# Redesigning a minibinder against Nostoc NblA

Target, the phycobilisome degradation protein NblA: MNEYDYLRAFVMERFDSEVTTEVDPLHDQHKLLLLQKNYLEAARLETLRDRILQELYIKRARAEEIINWLSLDNQLRRECTT

Starting binder, 64 residues: SLKYWIEAKKDMKEIRKELAKLRPDMPASERMSIEDKIYDLLLSAMENVERATGIGPAAEAEKQ

This is the structural model for those sequences.
């Protein structure tokens, strides 16, 4: 496993941890709102969760693109210097 | 714009520099410090690319 495979693994783990940290409290709040039959606020919380997830997944995808650029550039540098 | 591509390239160069410091036998605290710095540089590179292309949250924030 090269250094760029390692980089990808730890960065993706950090994004996955961020998703858990942001979403888990919302899940607990959502369950409470449904028990209280507060369906309007439950739906608003679902919308908030979806926006947070979308933003995190876009960030994650962008990070992966940059890591792929670094990996490709590194391969090209090694090929040119050998 | 060109200035943001230059800054993104600098960020990527710094990431390579930090990656080169990693060793299998290094202390966990030192490894975590390097990983934290790389993560911050990656976020900076992402923002610089977004501003350079005009696509994404950092580009929208710049438009004000």
């Amino acid at each position: 496993m090269n250094e760029y495979d390692y980089l990808r693994a730890f960065v993706m783990e950090r994004f996955d941890s961020e998703v858990t940290t942001e979403v888990d409290p919302l899940h607990d709040q959502h369950k409470l709102l449904l028990l209280q039959k507060n369906y309007l606020e439950a739906a608003r919380l679902e919308t908030l969760r979806d926006r947070i997830l979308q933003e995190l997944y876009i960030k994650r995808a962008r990070a992966e693109e940059i890591i792929n650029w670094l990996s490709l550039d590194n391969q090209l540098r090694r090929e040119c210097t050998t | 714009s060109l200035k943001y591509w230059i800054e993104a390239k600098k960020d990527m160069k710094e990431i390579r520099k930090e990656l080169a410091k990693l060793r299998p036998d290094m202390p966990a605290s030192e490894r975590m410090s390097i990983e934290d710095k790389i993560y911050d540089l990656l976020l900076s590179a992402m923002e610089n690319v977004e501003r350079a292309t005009g696509i994404g949250p950092a580009a929208e924030a710049e438009k004000q």

The site is helical. One stretch of the target presents Y6, L7, F10, V11, R14 and F15, and another presents R62, A63, I66, W69, L70 and D73. The binder meets them mainly with its first two helices. Nothing was tested at the bench, so all structures and effects on binding are model predictions.

Each round starts from the best design so far, and every change is to the binder.

## Round 1: E35T

E35T is predicted to be severely damaging. In binder helix 2, E35 hydrogen-bonds to target Y6 and rests against F10. The variant cannot be placed reliably, but short, β-branched threonine probably reaches these rings less well and suits a helix poorly.

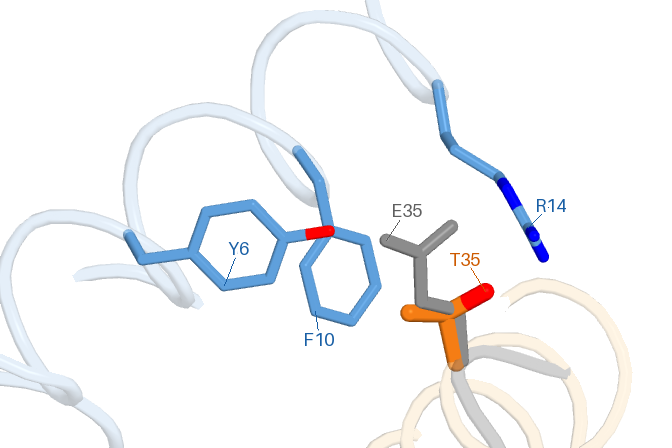
E35T, overlaid on the earlier pose, with the old side chain gray, the new one orange and target Y6, F10 and R14 blue. The close-ups each come from a single predicted structure, whose polar contacts are dashed; the text goes by what most predictions agree on, which may be fewer bonds.

## Round 2: M12V/Y39Q/L42I/L43K

This combination underperforms badly in silico. The original M12 meets target W69 and L70, Y39 covers R14 and F15, L42 sits against V11, A63 and I66, and L43 grazes K59. No dependable complex emerges. Disturbed hydrophobic packing is plausible, though no single change can be blamed.

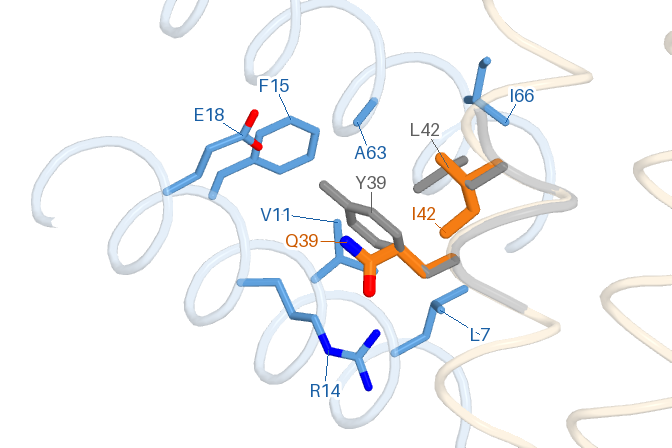
L42I and Y39Q, overlaid on the earlier pose, near target V11, R14, F15 and I66.

## Round 3: A45W

Tryptophan here is predicted to be highly damaging. A45, in helix 2, only brushes target I66. The variant's placement is uncertain, and a likely explanation is that an indole ring needs more room than this position offers.

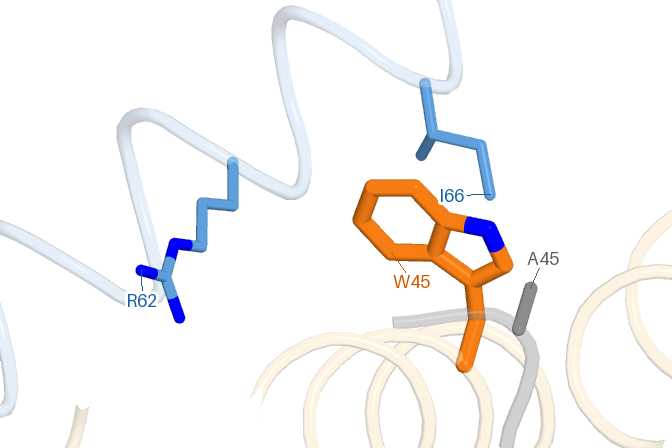
A45W beside target R62 and I66.

## Round 4: Y39M

Y39M outperforms the starting design in silico and is carried forward. The tyrosine lies against target R14 and F15 and hydrogen-bonds to E18. Methionine gives up that bond, keeps R14 and F15, and adds F10 and V11, while binder M46 loses target K59. A flexible, nonpolar chain may settle more easily into this patch.

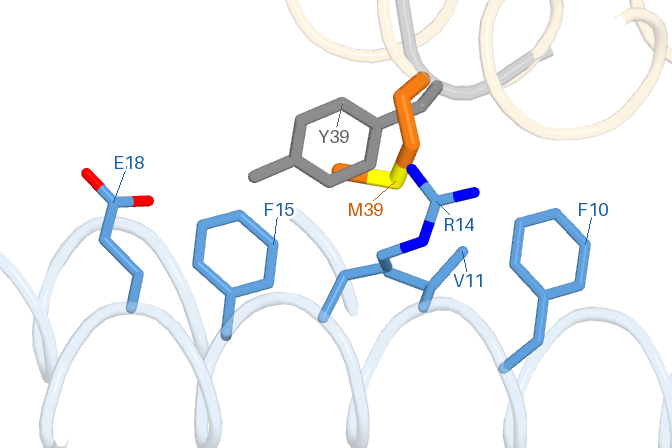
Y39M with target F10, V11, R14, F15 and E18.

## Round 5: L19F/R31Q/E35Y/L43F

Together these changes are predicted to be very damaging. Binder L19 lies against target Y4 and L7, E35 engages Y6, F10 and R14, and R31 and L43 are marginal. The added rings may crowd the interface, but without a trustworthy binding mode that remains a guess.

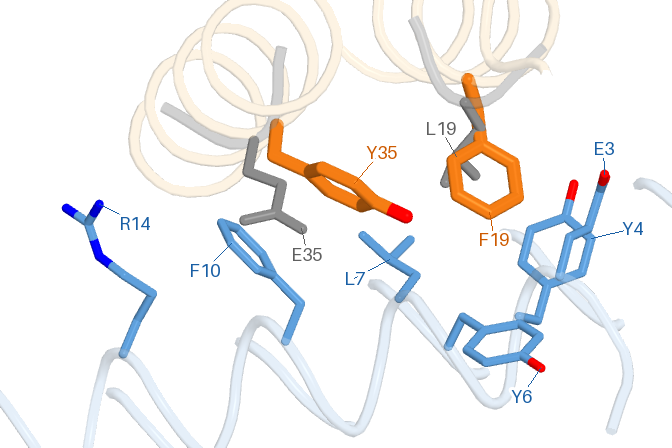
L19F and E35Y near target Y4, Y6, L7, F10 and R14.

## Round 6: V49T

V49T is predicted to be advantageous and joins the best design so far. Valine, late in helix 2, touches target W69. Threonine is similar in shape, but its hydroxyl lets it hydrogen-bond to R62 instead, which may explain the gain. Elsewhere, binder L19 picks up target E3, and binder M12 loses I66.

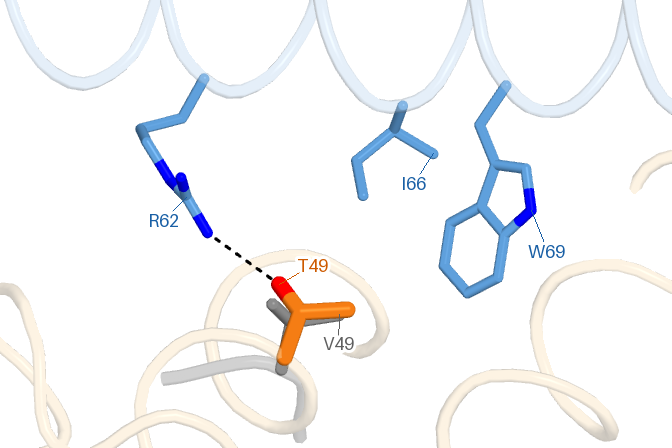
V49T among target R62, I66 and W69.

## Round 7: W5L

W5L is predicted to be tolerated, with no gain, so it is not kept. In helix 1, W5 leans on target W69, whereas leucine makes no lasting contact. Binder M12 regains I66, and T49 loses its hydrogen bond to target R62. The tryptophan pairing appears dispensable.

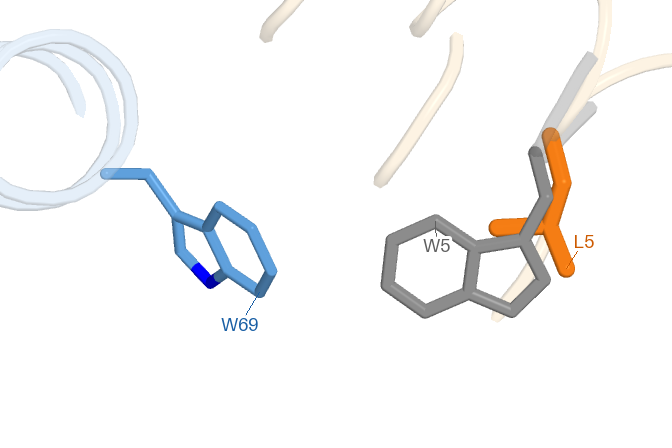
W5L beside target W69.

## Round 8: E35M/M46I/E50L/T53E

This set outperforms the best design so far in silico, and all of it is carried forward. M35 trades glutamate's polar bonds for packing against target Y6, L7 and F10. I46 keeps methionine's contacts with R62 and A63 and adds F15 and K59. L50 reaches target I58, where glutamate only skimmed R62. E53 forms a salt bridge with R62, where threonine had no regular partner.

Contacts shift elsewhere too: binder M32 replaces I38 against target F10, and W5 leaves W69. Nonpolar chains on nonpolar surfaces, with an acid beside the arginine, make chemical sense, but the credit belongs to the group.

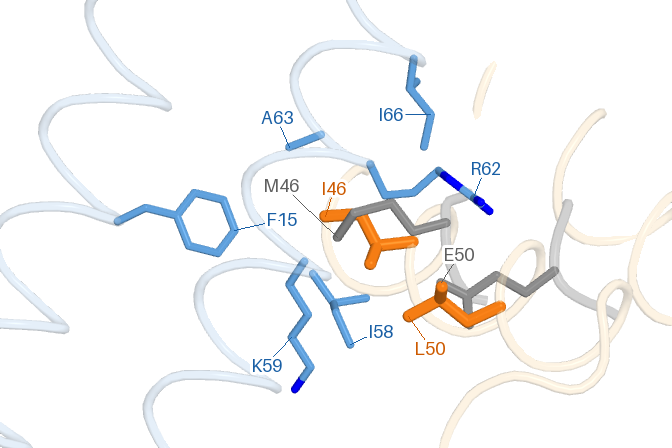
M46I and E50L with target F15, I58, K59, R62 and A63.

## Round 9: S33G

The prediction for S33G is neutral, and serine stays. Neither residue holds a contact with the target. Glycine generally weakens helices, but no cost shows at this spot in helix 2.

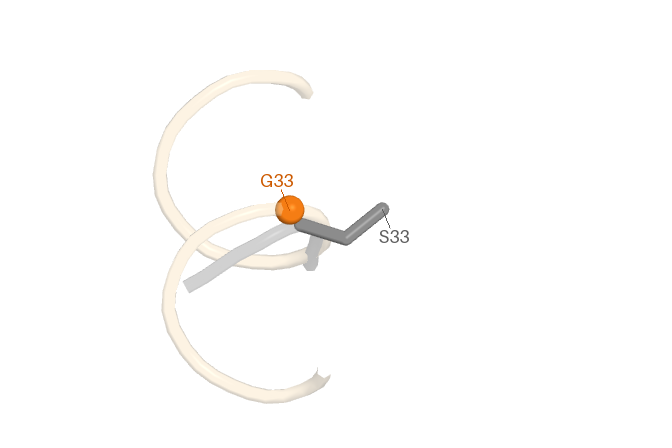
S33G, with no target residue close enough to draw.

## Round 10: L19Q/L42S/T49V/I55L

The variant underperforms by a wide margin in silico and cannot be positioned with confidence. Polar residues replace L19, which meets target E3, Y4 and L7, and L42, which meets V11, A63 and I66. Valine removes the T49 hydroxyl, while loop residue I55 is peripheral. Losing those leucines is a plausible cause, although neither is tested alone.

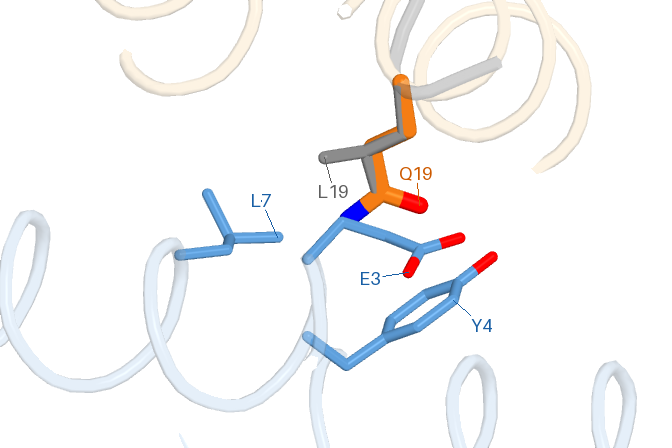
L19Q, overlaid on the earlier pose, near target E3, Y4 and L7.

## Round 11: I46F

I46F alone is predicted to be severely damaging. Isoleucine nestles among target F15, K59, R62 and A63, and phenylalanine yields no reliable arrangement. Since methionine also fits here, the space probably accepts aliphatic chains but not a broad, rigid ring.

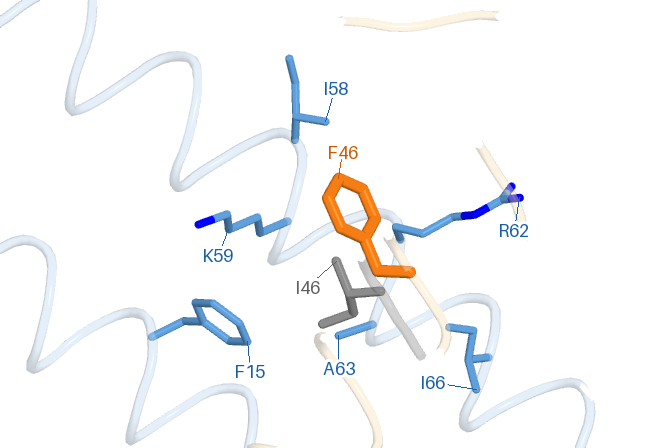
I46F surrounded by target F15, K59, R62 and A63.

## Round 12: M12L/M35E/M39Y/I46A

In silico, this variant underperforms heavily. L12 loses target W69 and only grazes I66, E35 loses L7, and A46 loses F15 and K59. Y39 keeps methionine's partners and hydrogen-bonds to target E18. Binder L19 also comes away from E3 and L7. Thinner packing in several places may outweigh the added bond.

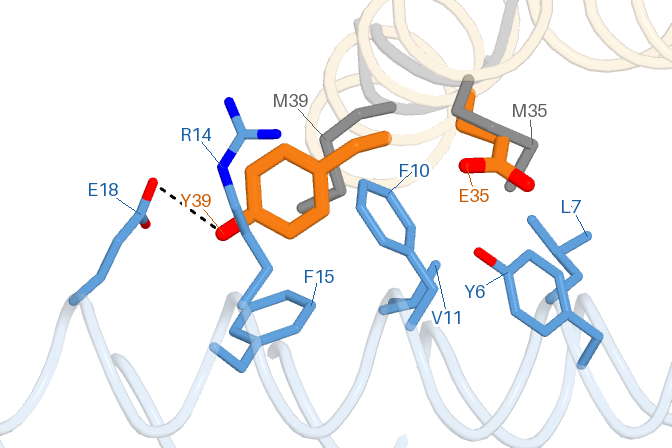
M39Y and M35E with target Y6, L7, F10, R14, F15 and E18.

## Round 13: M12V

Valine is predicted to be tolerated, without improvement, and M12 is retained. The contacts of this helix 1 position slide from target I66 and W69 to W69 and L70. A smaller hydrophobic residue apparently suffices, which suggests M12V was not the main problem in round 2.

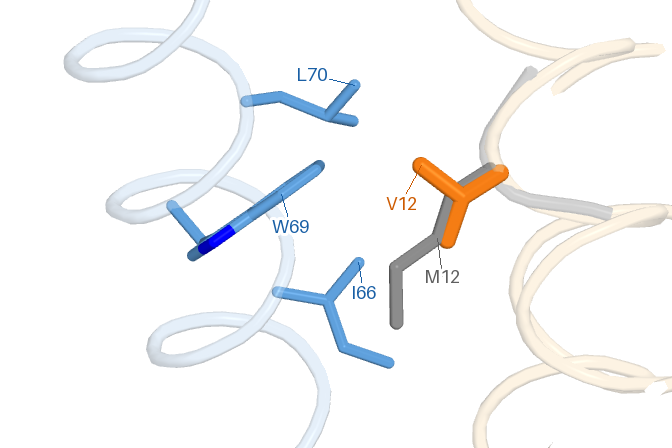
M12V beside target I66, W69 and L70.

## Round 14: E53D

E53D performs about as well in silico as the best design so far and is not adopted. Aspartate preserves the salt bridge with target R62, and binder T49 gains a backbone hydrogen bond to that arginine. Either acid seems long enough.

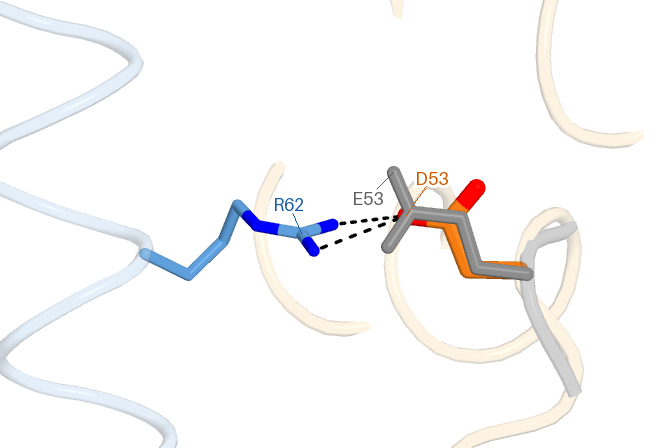
E53D beside target R62.

## Round 15: M35E/I46M/T49V/L50E

Restoring these starting residues is predicted to be damaging. E35 regains polar bonds to target Y6 and R14 but loses L7. M46 exchanges F15 and K59 for I66, V49 leaves R62 for W69, and E50 loses I58. Binder E53 is still present, so it seems unable to sustain the earlier gains without these neighbors.

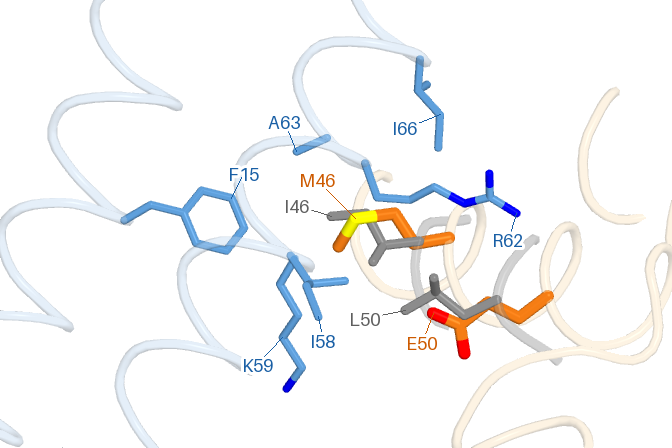
I46M and L50E with target F15, I58, K59, R62 and I66.

## Round 16: M39Y

Returning to tyrosine is predicted to be tolerated, and with no benefit, M39 stays. Both residues lie against target V11, R14 and F15. Methionine's advantage in round 4 therefore seems to depend on its surroundings, and M39Y alone is unlikely to explain round 12.

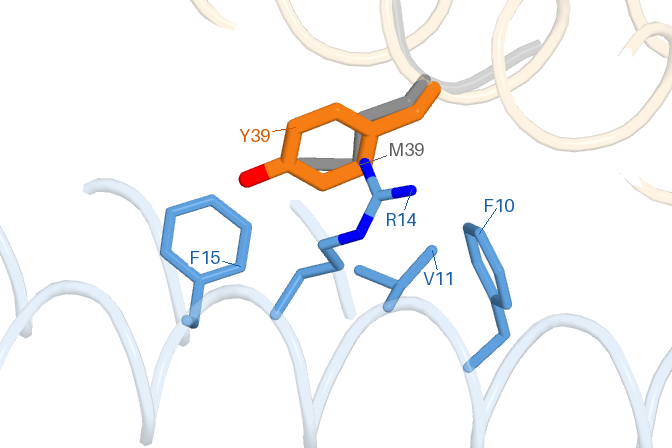
M39Y with target F10, V11, R14 and F15.

## Round 17: L22F/L43Y/T49V/E53N

These changes underperform sharply in silico. Loop position 22 remains on the fringe of target E3. Y43 moves onto target F15, which binder M39 loses. V49 and N53 give up the hydrogen bond and salt bridge to R62, and binder L50 loses I58. A loosened hold around R62 may contribute, alongside the rearrangement at F15.

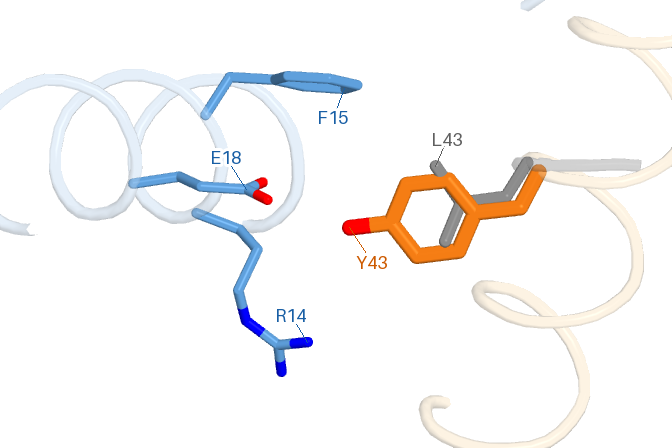
L43Y near target R14, F15 and E18.

## Round 18: L50F

L50F leaves the predicted performance about level, so leucine is kept. Phenylalanine retains target I58 and extends to K59 and R62. There appears to be room for a ring here, but the extra contact brings no clear reward.

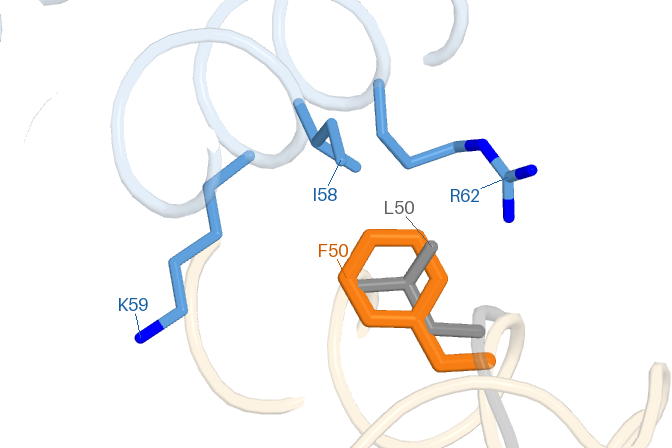
L50F against target I58, K59 and R62.

## Round 19: M12N/M35P/I38F/P57L

This group is predicted to be strongly damaging. N12 loses target W69, and P35 keeps F10 but loses Y6 and L7. F38 extends from L7 to V11 and I67, and L57, in helix 3, closes on target E55. Proline may disrupt helix 2 and asparagine suits a hydrophobic patch poorly, but their effects cannot be separated.

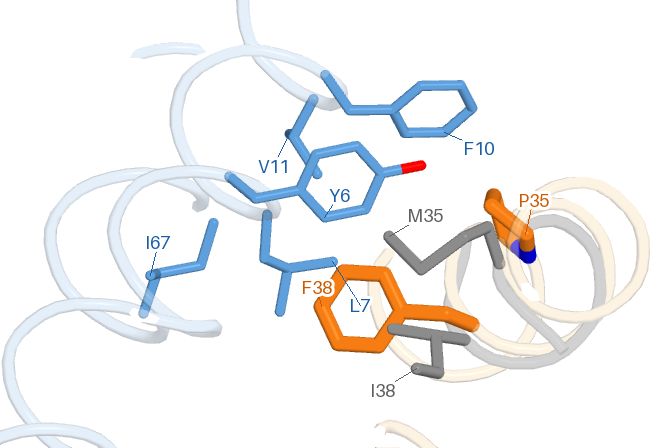
M35P and I38F with target Y6, L7, F10, V11 and I67.

## The resulting design

The best design overall comes from round 8 and carries E35M/Y39M/M46I/V49T/E50L/T53E. It far outperforms the starting design in silico, and its interface is predicted with confidence.

Final sequence: SLKYWIEAKKDMKEIRKELAKLRPDMPASERMSIMDKIMDLLLSAIENTLRAEGIGPAAEAEKQ

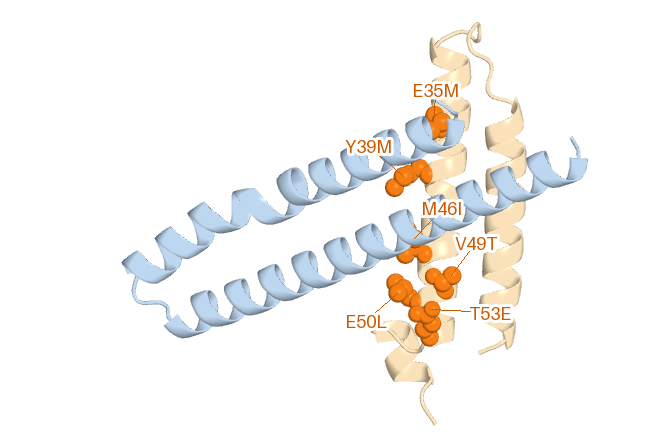
The final complex, with the target pale blue, the binder pale orange and side chains that differ from the start as orange spheres.

## What this target wants from a binder

The predictions favor a hydrophobic stripe along helix 2. Binder M35 covers target Y6, L7 and F10, methionine or tyrosine at 39 covers V11, R14 and F15, and L42 meets V11, A63 and I66. Position 46 suits a medium aliphatic chain such as isoleucine, while 50 accepts leucine or phenylalanine against target I58. From helix 1, L19 meets target Y4 and L7, I15 meets L70, and methionine or valine at 12 meets W69.

Polar partners are favored around this stripe: T49 and either acid at 53 for target R62. Binder D36 and R16 pair with target R14 and D73, though neither was varied. W5 and S33 appear to contribute little.

The predictions argue against tryptophan at 45, phenylalanine at 46 and threonine at 35. Proline in helix 2, alanine at 46 and polar residues at 12, 19 or 42 also look risky, though they were tried only in combinations.